# Engineering an antibody Fv against the cation-independent mannose-6-phosphate receptor

Target, a segment of the receptor (UniProt P08169): LLCGVSDGKQRFDLSALARHSELEQNWEAVDGSQREAEKKHFFINICHRVLQTGQARGCPEDAAVCAVDKNGSKNLGRFISSPTREKGNIQLSYSDGDECGGGQKIITNITLMCKPGDLESAPVLTTSRADGCFYEFEWRTAAACVL

Starting antibody Fv: VH: QVQLVQSGAEVKKPGASVKVSCKAFGYTFTDYYLHWVRQAPGQGLEWVGWINPNSGRTNYAQKFKGRVTMTRDTSISTAYMELSRLRSDDTAVYYCARDEGYSYGFFDYWGQGTMVTVSS VL: DIQMTQSPSSVSASVGDRVTIACRASQSIRSYLNWYQQRPGKAPQLLIYAASSLQSGVPSRFSGSGSGTDFTLTINSLQPEDFATYYCQQDYRIPYTFGGGTKLEIK

Here is the predicted structure of the unmutated complex.
């Protein structure tokens, strides 16, 4: 598995966003449509499983994205595919998450968009499908810029 | 009114297995992680692992992987911890303890404890 | 694994005294530090979570402070029911680990 993509002319490397050490922190997003006590928290890593620290300490070991709420934690997808180019952006698709009904497993896509000079950005939840089987995040970051 | 009630004391020989139960009362069993923590006589506390009663997922301290199995039966609000290939240094009081939701890792209610004695 | 070191291992004190118990983590655990009281023959009971937050029903004479690696439990004006063993515990990373305990005895 690669943590980057090349289209023959341009090269991209997302490894600066990866969190490997228990001294680091997962990236986080919150479903802001809920009251505080009912909020769902998302813990996200890039090209790596989530770190089991803080409120992510109960996450499944192999999750690359983990959702946590008052009812527990769910695996929203594993890092088992390399990133791809998608309409000028970089897409990372995490698949083979927890079962979500009908024999389906949860999939999460992260679309990373180049934003030069922005090293303090965060992923934002843009899609949460009603059947609970699909999640989508967008992330504007300098790490998604061409090398 | 939250209460965790554990099964009675056990005496086992080395090499045997033990299964301890923990029945939950006064709250929605599947909303809170349950942890198992042990305490050898005259010693401190040692975390064994947790179970998410909703999904059945578990996480064990590395020291116990391969020898511990945590399960639950949601129809009777009961969690179980089974420890196999027992040794004399497994002699301890075993507690179940409720996590305050969201996998916070602090334990607001504890069972009364189950003494497991392993003697040759 | 994160090692938790408590000091002192025991302390003798009188009713009305102020007692301080220290807990040190082998690496930063930010504020993910909890305190428990255990009376003889009983299960532990939560006193403080997140370093300084008092659990519901716990008397205000108990307080916690610290962050990073160094933490303190303070009991102001000891009462007879406070003579017990006290444990710190980190919940920053699995395996969750406890300090060795501090036994508080009546002088």
């Amino acid at each position: 598995l690669l943590c980057g993509v090349s289209d023959g002319k341009q090269r991209f490397d997302l490894s600066a966003l990866a969190r490997h050490s228990e001294l680091e922190q997962n990236w986080e997003a919150v479903d802001g449509s809920q009251r505080e006590a009912e909020k769902k928290h998302f813990f996200i890593n890039i090209c790596h499983r989530v770190l089991q620290t803080g409120q992510a300490r109960g996450c499944p070991e192999d999750a690359a994205v983990c959702a946590v709420d008052k009812n527990g934690s769910k695996n929203l997808g594993r890092f088992i595919s390399s990133p791809t180019r998608e309409k000028g952006n970089i897409q990372l698709s995490y698949s083979d998450g927890d079962e979500c009904g009908g024999g389906q497993k949860i999939i999460t896509n992260i679309t990373l968009m180049c934003k030069p000079g922005d090293l303090e950005s965060a992923p934002v939840l843009t899609t949460s499908r009603a059947d609970g089987c699909f999640y989508e995040f967008e992330w504007r970051t300098a790490a998604a810029c061409v090398l | 009114q939250v209460q965790l009630v554990q099964s009675g004391a056990e005496v086992k020989k080395p090499g045997a297995s033990v299964k301890v139960s923990c029945k939950a009362f006064g709250y929605t069993f599947t909303d809170y992680y349950l942890h198992w923590v042990r305490q050898a006589p005259g010693q401190g506390l040692e975390w064994v692992g947790w179970i998410n009663p909703n999904s059945g997922r578990t996480n064990y301290a590395q020291k116990f992987k391969g020898r511990v199995t945590m399960t639950r039966d949601t129809s009777i609000s009961t969690a179980y911890m089974e420890l196999s290939r027992l040794r004399s240094d497994d002699t301890a009081v075993y507690y179940c303890a409720r996590d305050e939701g969201y996998s916070y890792g602090f334990f607001d209610y504890w069972g009364q404890g189950t003494m497991v004695t392993v003697s040759s | 694994d994160i090692q938790m070191t408590q000091s002192p291992s025991s302390v003798s004190a009188s009713v009305g005294d102020r007692v301080t118990i220290a807990c040190r983590a082998s690496q930063s655990i930010r504020s993910y530090l909890n305190w428990y009281q255990q009376r003889p023959g009983k299960a532990p009971q939560l006193l403080i979570y997140a370093a300084s937050s008092l659990q519901s029903g716990v008397p205000s004479r108990f307080s916690g402070s610290g962050s990073g690696t160094d933490f303190t439990l303070t009991i102001n004006s000891l009462q007879p029911e406070d003579f017990a063993t006290y444990y710190c515990q980190q919940d920053y990373r699995i395996p969750y680990t406890f300090g060795g305990g501090t036994k508080l005895e009546i002088k």

HC and LC denote the antibody's heavy and light chains. Numbering is sequential along each chain and follows no antibody scheme.

The target site consists mostly of loops, including Glu22 to Gln25, Gln52 to Pro60 and Lys70 to Gly72, beside strand residues such as His41 and Val68. All structures and binding outcomes here are predictions, with no affinity measurements behind them.

Each variant is built on the running best and compared with it. Initially that is the starting design, which has no reliably modelled position on the target.

## Variant 1: HC D31H + HC G105D

These changes remove a negative charge from CDR-H1 and add one to CDR-H3, at positions with no assignable contacts. Computed binding stays equally poor. No dependable complex emerges, and neither change is kept.

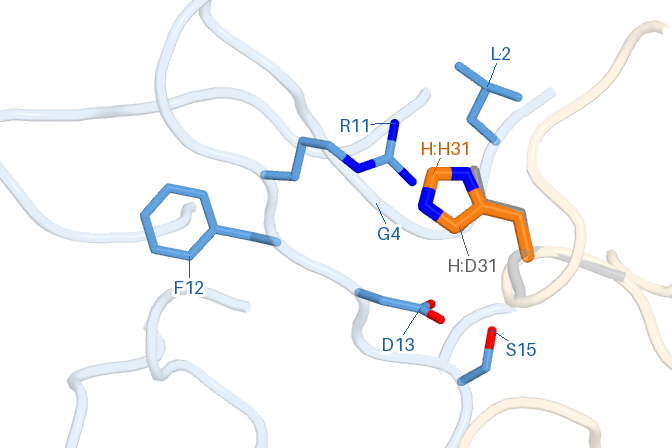
HC D31H near target Arg11, Phe12 and Asp13, with the earlier binder overlaid on the new pose, the old side chain gray, the new one orange and the target blue. Dashes in these pictures mark polar contacts in a single prediction; the text counts only contacts that most of the models share.

## Variant 2: HC R57G + LC R30S

Arginines in CDR-H2 and CDR-L1, neither with a known partner, become small neutral residues. The prediction is no better than before. Trimming these positive charges leaves the docking uncertain, so the starting design stays.

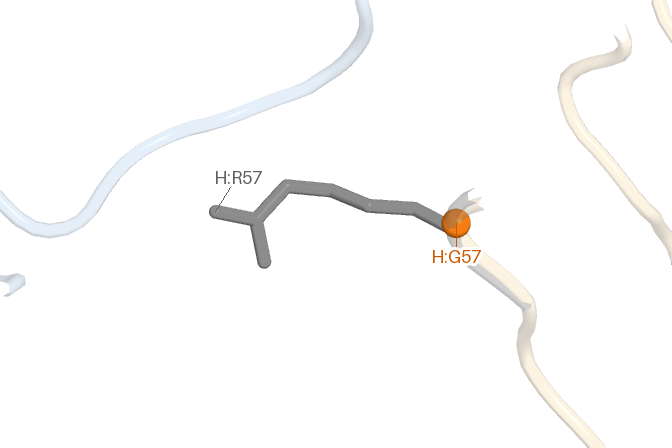
HC R57G in overlay, with no target residue within drawing distance.

## Variant 3: HC R57G + LC R30S + LC D91S

The same pair is joined by a serine replacing LC Asp91 in CDR-L3, whose contacts are also undefined. Again there is no predicted gain or loss. The Fv still lacks a convincing placement, and all three changes are dropped.

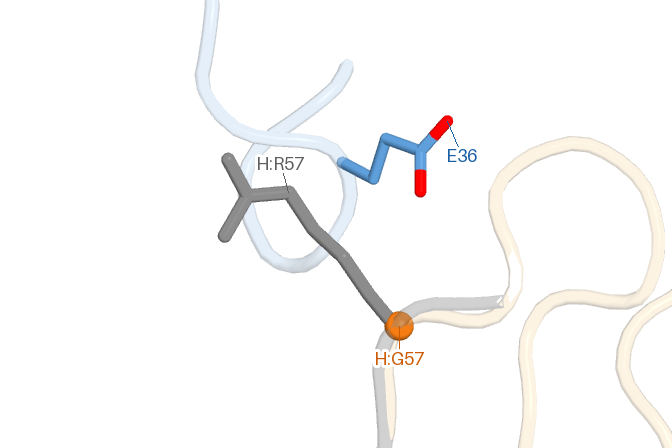
HC R57G in overlay, near target Glu36.

## Variant 4: HC S103D + LC D91S

CDR-H3 acquires an aspartate while CDR-L3 gives one up. Neither original residue has established contacts. Computed binding goes up sharply, making this the running best.

In the complex that now appears, HC Asp103 hydrogen-bonds to target Gln55, and the backbones of HC Asp103 and LC Ser91 both bond to target Arg57. Relocating the charge may let the two loops settle around that arginine. Neither change can claim sole credit, and LC D91S is insufficient in the setting of variant 3.

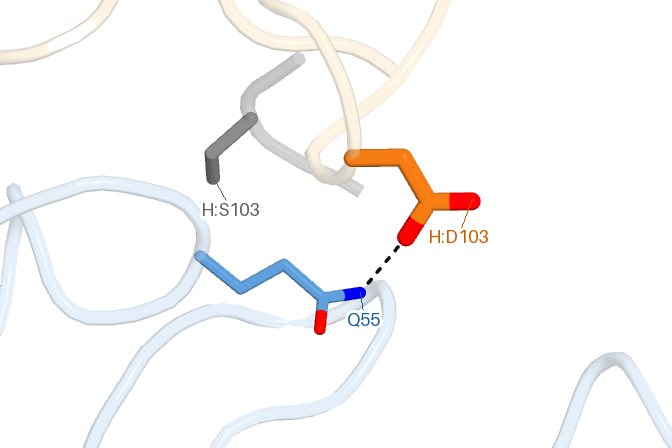
HC S103D in overlay, beside target Gln55.

## Variant 5: HC N59R + LC S28W

Larger side chains replace HC Asn59 in CDR-H2 and LC Ser28 in CDR-L1, neither of which touches the target consistently. Predicted binding is essentially unchanged, and the running best stands.

HC Arg59 bonds to the backbone of target Gly58 and Cys59, while LC Trp28 rests against target Leu23 and Gln25. However, contacts with target Asp69, Gly72 and Ser73 are lost, which may cancel the benefit.

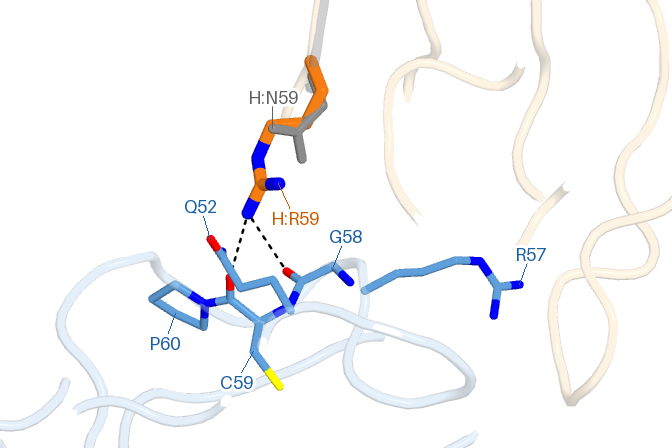
HC N59R near target Gly58, Cys59 and Pro60.

## Variant 6: HC K65Q + LC A50K

A lysine leaves the HC framework and another enters CDR-L2. Neither old residue has a lasting target contact. The result is a large predicted loss, and the pair is discarded.

No reliable complex remains to explain it. A long, positive side chain at LC 50 might crowd or repel target Arg57, but the framework change is not tested separately.

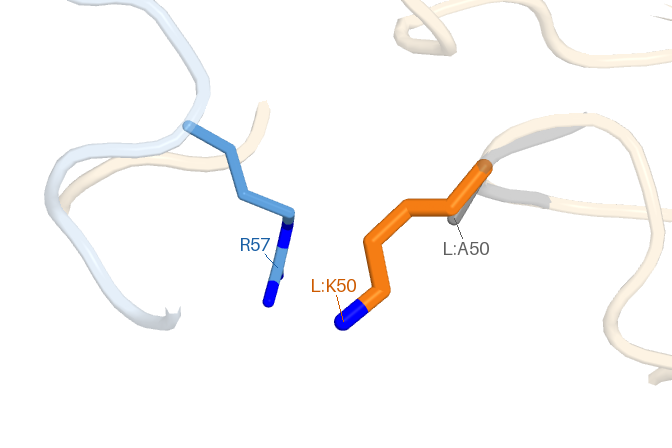
LC A50K in overlay, with target Arg57.

## Variant 7: HC Y102S

Serine replaces HC Tyr102 in CDR-H3, which lies against target Asp69 and Lys70 and bonds through its backbone to target Arg57. Computed binding goes down steeply, so tyrosine stays.

The Fv no longer docks in a defined way. Because serine could make the same backbone bond, this single change suggests that the aromatic side chain supplies needed packing or supports the loop's shape.

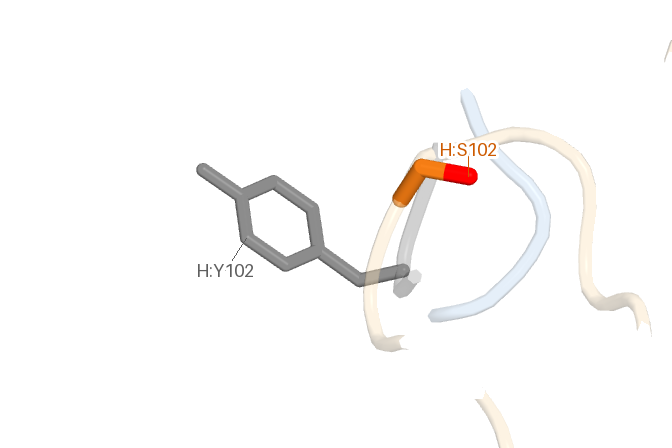
HC Y102S in overlay, with no target residue near enough to show.

## Variant 8: HC R57G + HC D103S + LC R30Y

Before these changes, HC Arg57 bonds to the backbone of target Ser73 and forms a salt bridge with target Asp98. HC Asp103 engages target Gln55 and Arg57, and LC Arg30 grazes target Gln25. A large predicted loss follows, and nothing is retained.

The placement becomes uncertain again. Removing several polar links together is a plausible cause, though their individual shares are unknown.

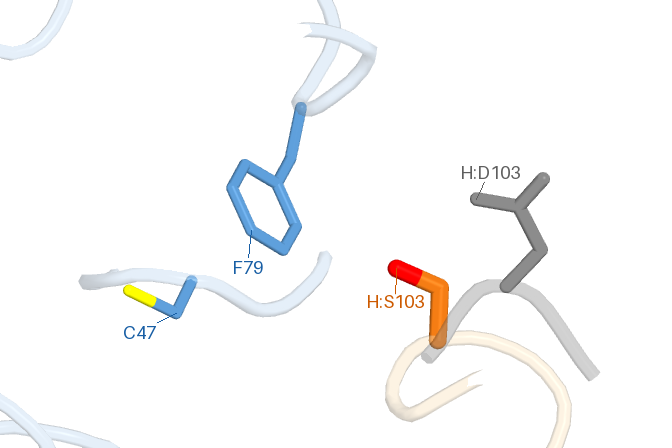
HC D103S in overlay, near target Cys47 and Phe79.

## Variant 9: HC D99E + LC I94F

HC Asp99 in CDR-H3 and LC Ile94 in CDR-L3 each only brush target Arg57. Lengthening the first and making the second aromatic brings a predicted gain, and both enter the running best.

HC Glu99 now forms a salt bridge with target Arg57, and LC Phe94 packs against it, although HC Trp50 leaves target Gly58. Glutamate's extra methylene probably brings the charge within reach, while the ring offers arginine a broad, flat surface. Either or both may account for the gain.

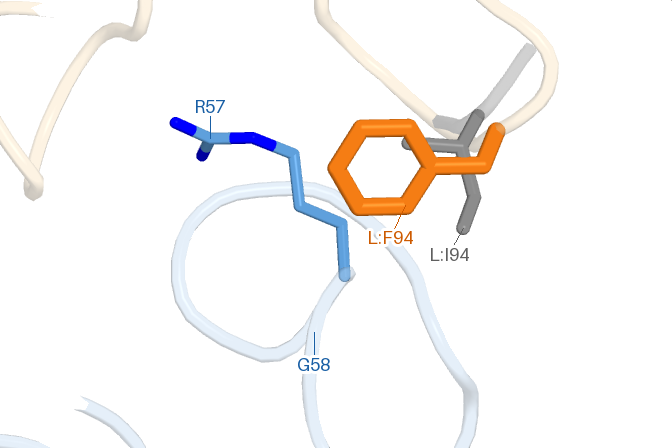
LC I94F beside target Arg57 and Gly58.

## Variant 10: HC D103S + LC F94I

Two reversions remove the aspartate that bonds to target Gln55 and the ring that covers target Arg57. Computed binding goes down, leaving the running best in place.

HC Ser103 keeps only the backbone bond to target Arg57, which LC Ile94 scarcely reaches. LC Tyr92 and Arg93 also lose contacts with target Glu22. Added packing at target Gly58, Lys70 and Asn71 apparently fails to compensate.

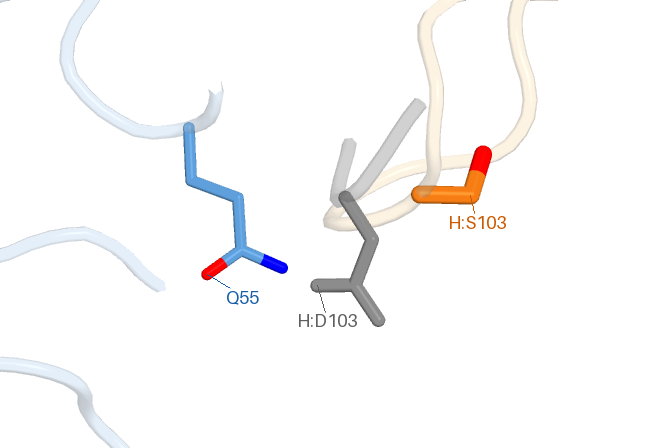
HC D103S beside target Gln55.

## Variant 11: HC N59Y + HC G101W + HC D103S

HC Asn59 has no regular partner, HC Gly101 in CDR-H3 skims target Arg57, and HC Asp103 holds target Gln55 and Arg57. Changing all three yields a predicted gain and a new running best.

HC Trp101 spreads across target His41, Val68, Asp69 and Lys70, while HC Tyr102 shifts from the last two to target Gln55. The HC Ser103 backbone bonds to target Gln55 and Arg57, and LC Tyr32 gains a bond to that glutamine. HC Tyr59 makes no persistent contact. The large indole is a likely, though unisolated, contributor, and the rearranged bonds may explain why aspartate is now dispensable at HC 103.

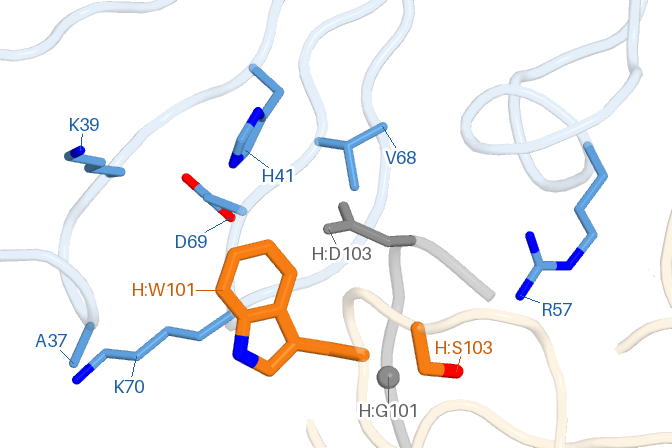
HC G101W + HC D103S in overlay, with target His41, Arg57, Val68, Asp69 and Lys70.

## Variant 12: LC R24Q + LC S28W + LC F94I

In CDR-L1, LC Arg24 has no stable contact and LC Ser28 just reaches target Leu23. LC Phe94 lies against target Arg57. Computed binding probably goes down with these replacements, so they are set aside.

LC Trp28 meets target Leu23, and LC Ile94 still packs against target Arg57. However, LC Gln27 and Arg93 lose contacts with target Glu22, as does LC Arg30 with target Gln25. Disturbing this edge may cost more than the tryptophan adds.

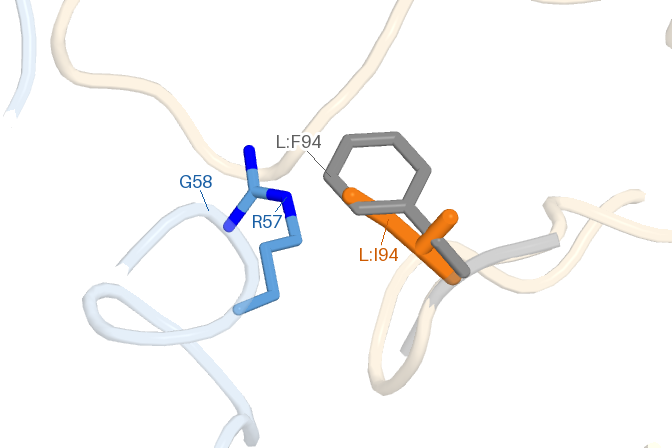
LC F94I beside target Arg57 and Gly58.

## Variant 13: HC R57G + HC Y109S + LC R93K

HC Arg57 now only grazes target Pro60 and Ser73, and HC Tyr109 in CDR-H3 has no sustained contact. LC Arg93 in CDR-L3 forms a salt bridge with target Glu22. The variant shows a predicted loss and is not adopted.

LC Lys93 preserves the bridge, while neither new HC residue engages the target. Despite some new contacts, HC Trp101 slips off target Val68 and Asp69, and HC Tyr102 stops packing against target His41. An indirect shift of CDR-H3 may be responsible.

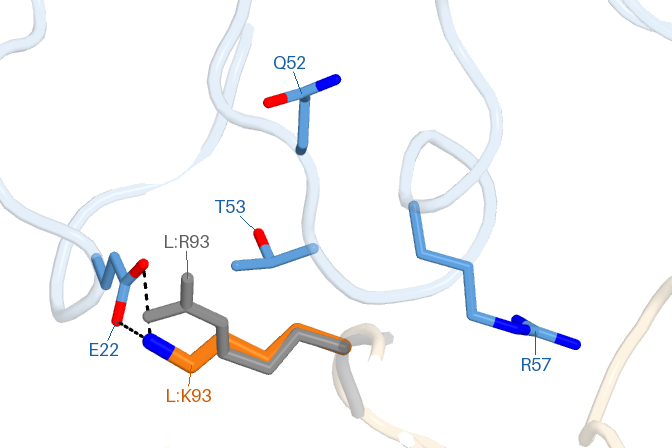
LC R93K with target Glu22, Gln52, Thr53 and Arg57.

## Variant 14: HC R57G + LC F94I

This pair removes the HC arginine bordering target Pro60 and Ser73 and the LC ring beside target Arg57. The likely outcome is a predicted loss, and the running best holds.

HC Gly57 finds no partner and LC Ile94 makes only glancing contact with target Arg57, although HC Trp50 regains target Gly58. Poorer cover for the target arginine would fit variant 10, but isoleucine does pack there in variant 12, so ring shape or the accompanying changes may also matter.

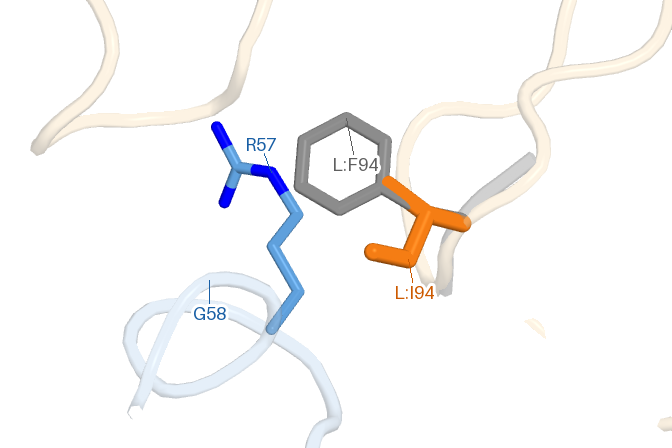
LC F94I with target Arg57 and Gly58.

## Variant 15: LC R30Y

Tyrosine replaces LC Arg30, which rests against target Gln25. Computed binding probably falls, and arginine is retained.

LC Tyr30 keeps that packing and adds a bond to the backbone of target Leu23, with further contacts appearing elsewhere. The contacts do not explain this result.

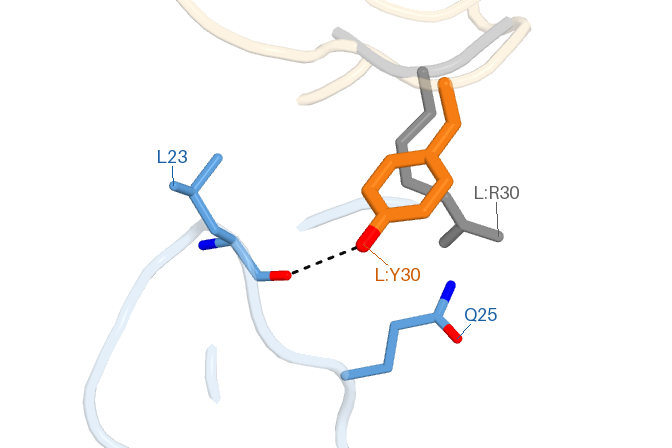
LC R30Y beside target Leu23 and Gln25.

## What this target wants from a binder

The overall best is variant 11, a large predicted gain over the start. It carries HC N59Y + HC D99E + HC G101W + LC D91S + LC I94F, with HC 103 back at its original serine.

Final design: VH: QVQLVQSGAEVKKPGASVKVSCKAFGYTFTDYYLHWVRQAPGQGLEWVGWINPNSGRTYYAQKFKGRVTMTRDTSISTAYMELSRLRSDDTAVYYCAREEWYSYGFFDYWGQGTMVTVSS VL: DIQMTQSPSSVSASVGDRVTIACRASQSIRSYLNWYQQRPGKAPQLLIYAASSLQSGVPSRFSGSGSGTDFTLTINSLQPEDFATYYCQQSYRFPYTFGGGTKLEIK

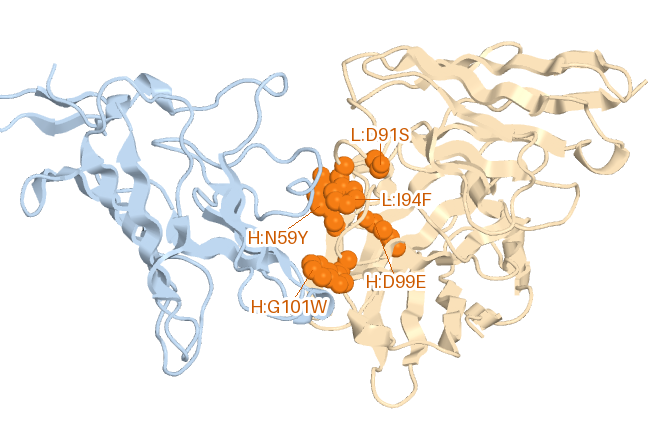
The whole final complex, with the target pale blue, the binder pale orange and side chains that differ from the start as orange spheres.

The predictions favor enclosing target Arg57 between CDR-H3 and CDR-L3. HC Glu99 supplies a long acidic side chain, LC Phe94 and Tyr96 supply aromatic surfaces, and the small HC Ser103 and LC Ser91 offer backbone hydrogen bonds.

They also favor large aromatics in CDR-H3: HC Trp101 over target His41 and Val68 to Lys70, and HC Tyr102 against target His41 and Gln55. Around this core, LC Tyr32 and Tyr92 cover target Thr53 to Gln55, the positive LC Arg93 pairs with target Glu22, and the polar HC Asn52 and Asn54 bond to the backbone of target Asn71.

The clearest change to avoid is HC Y102S, and LC R30Y is probably unfavorable. Combinations containing LC A50K, LC F94I or HC R57G also fare poorly in the predictions, though none of these is tested alone. Extra contacts at the rim do not by themselves raise computed binding, so each should be weighed against what it displaces.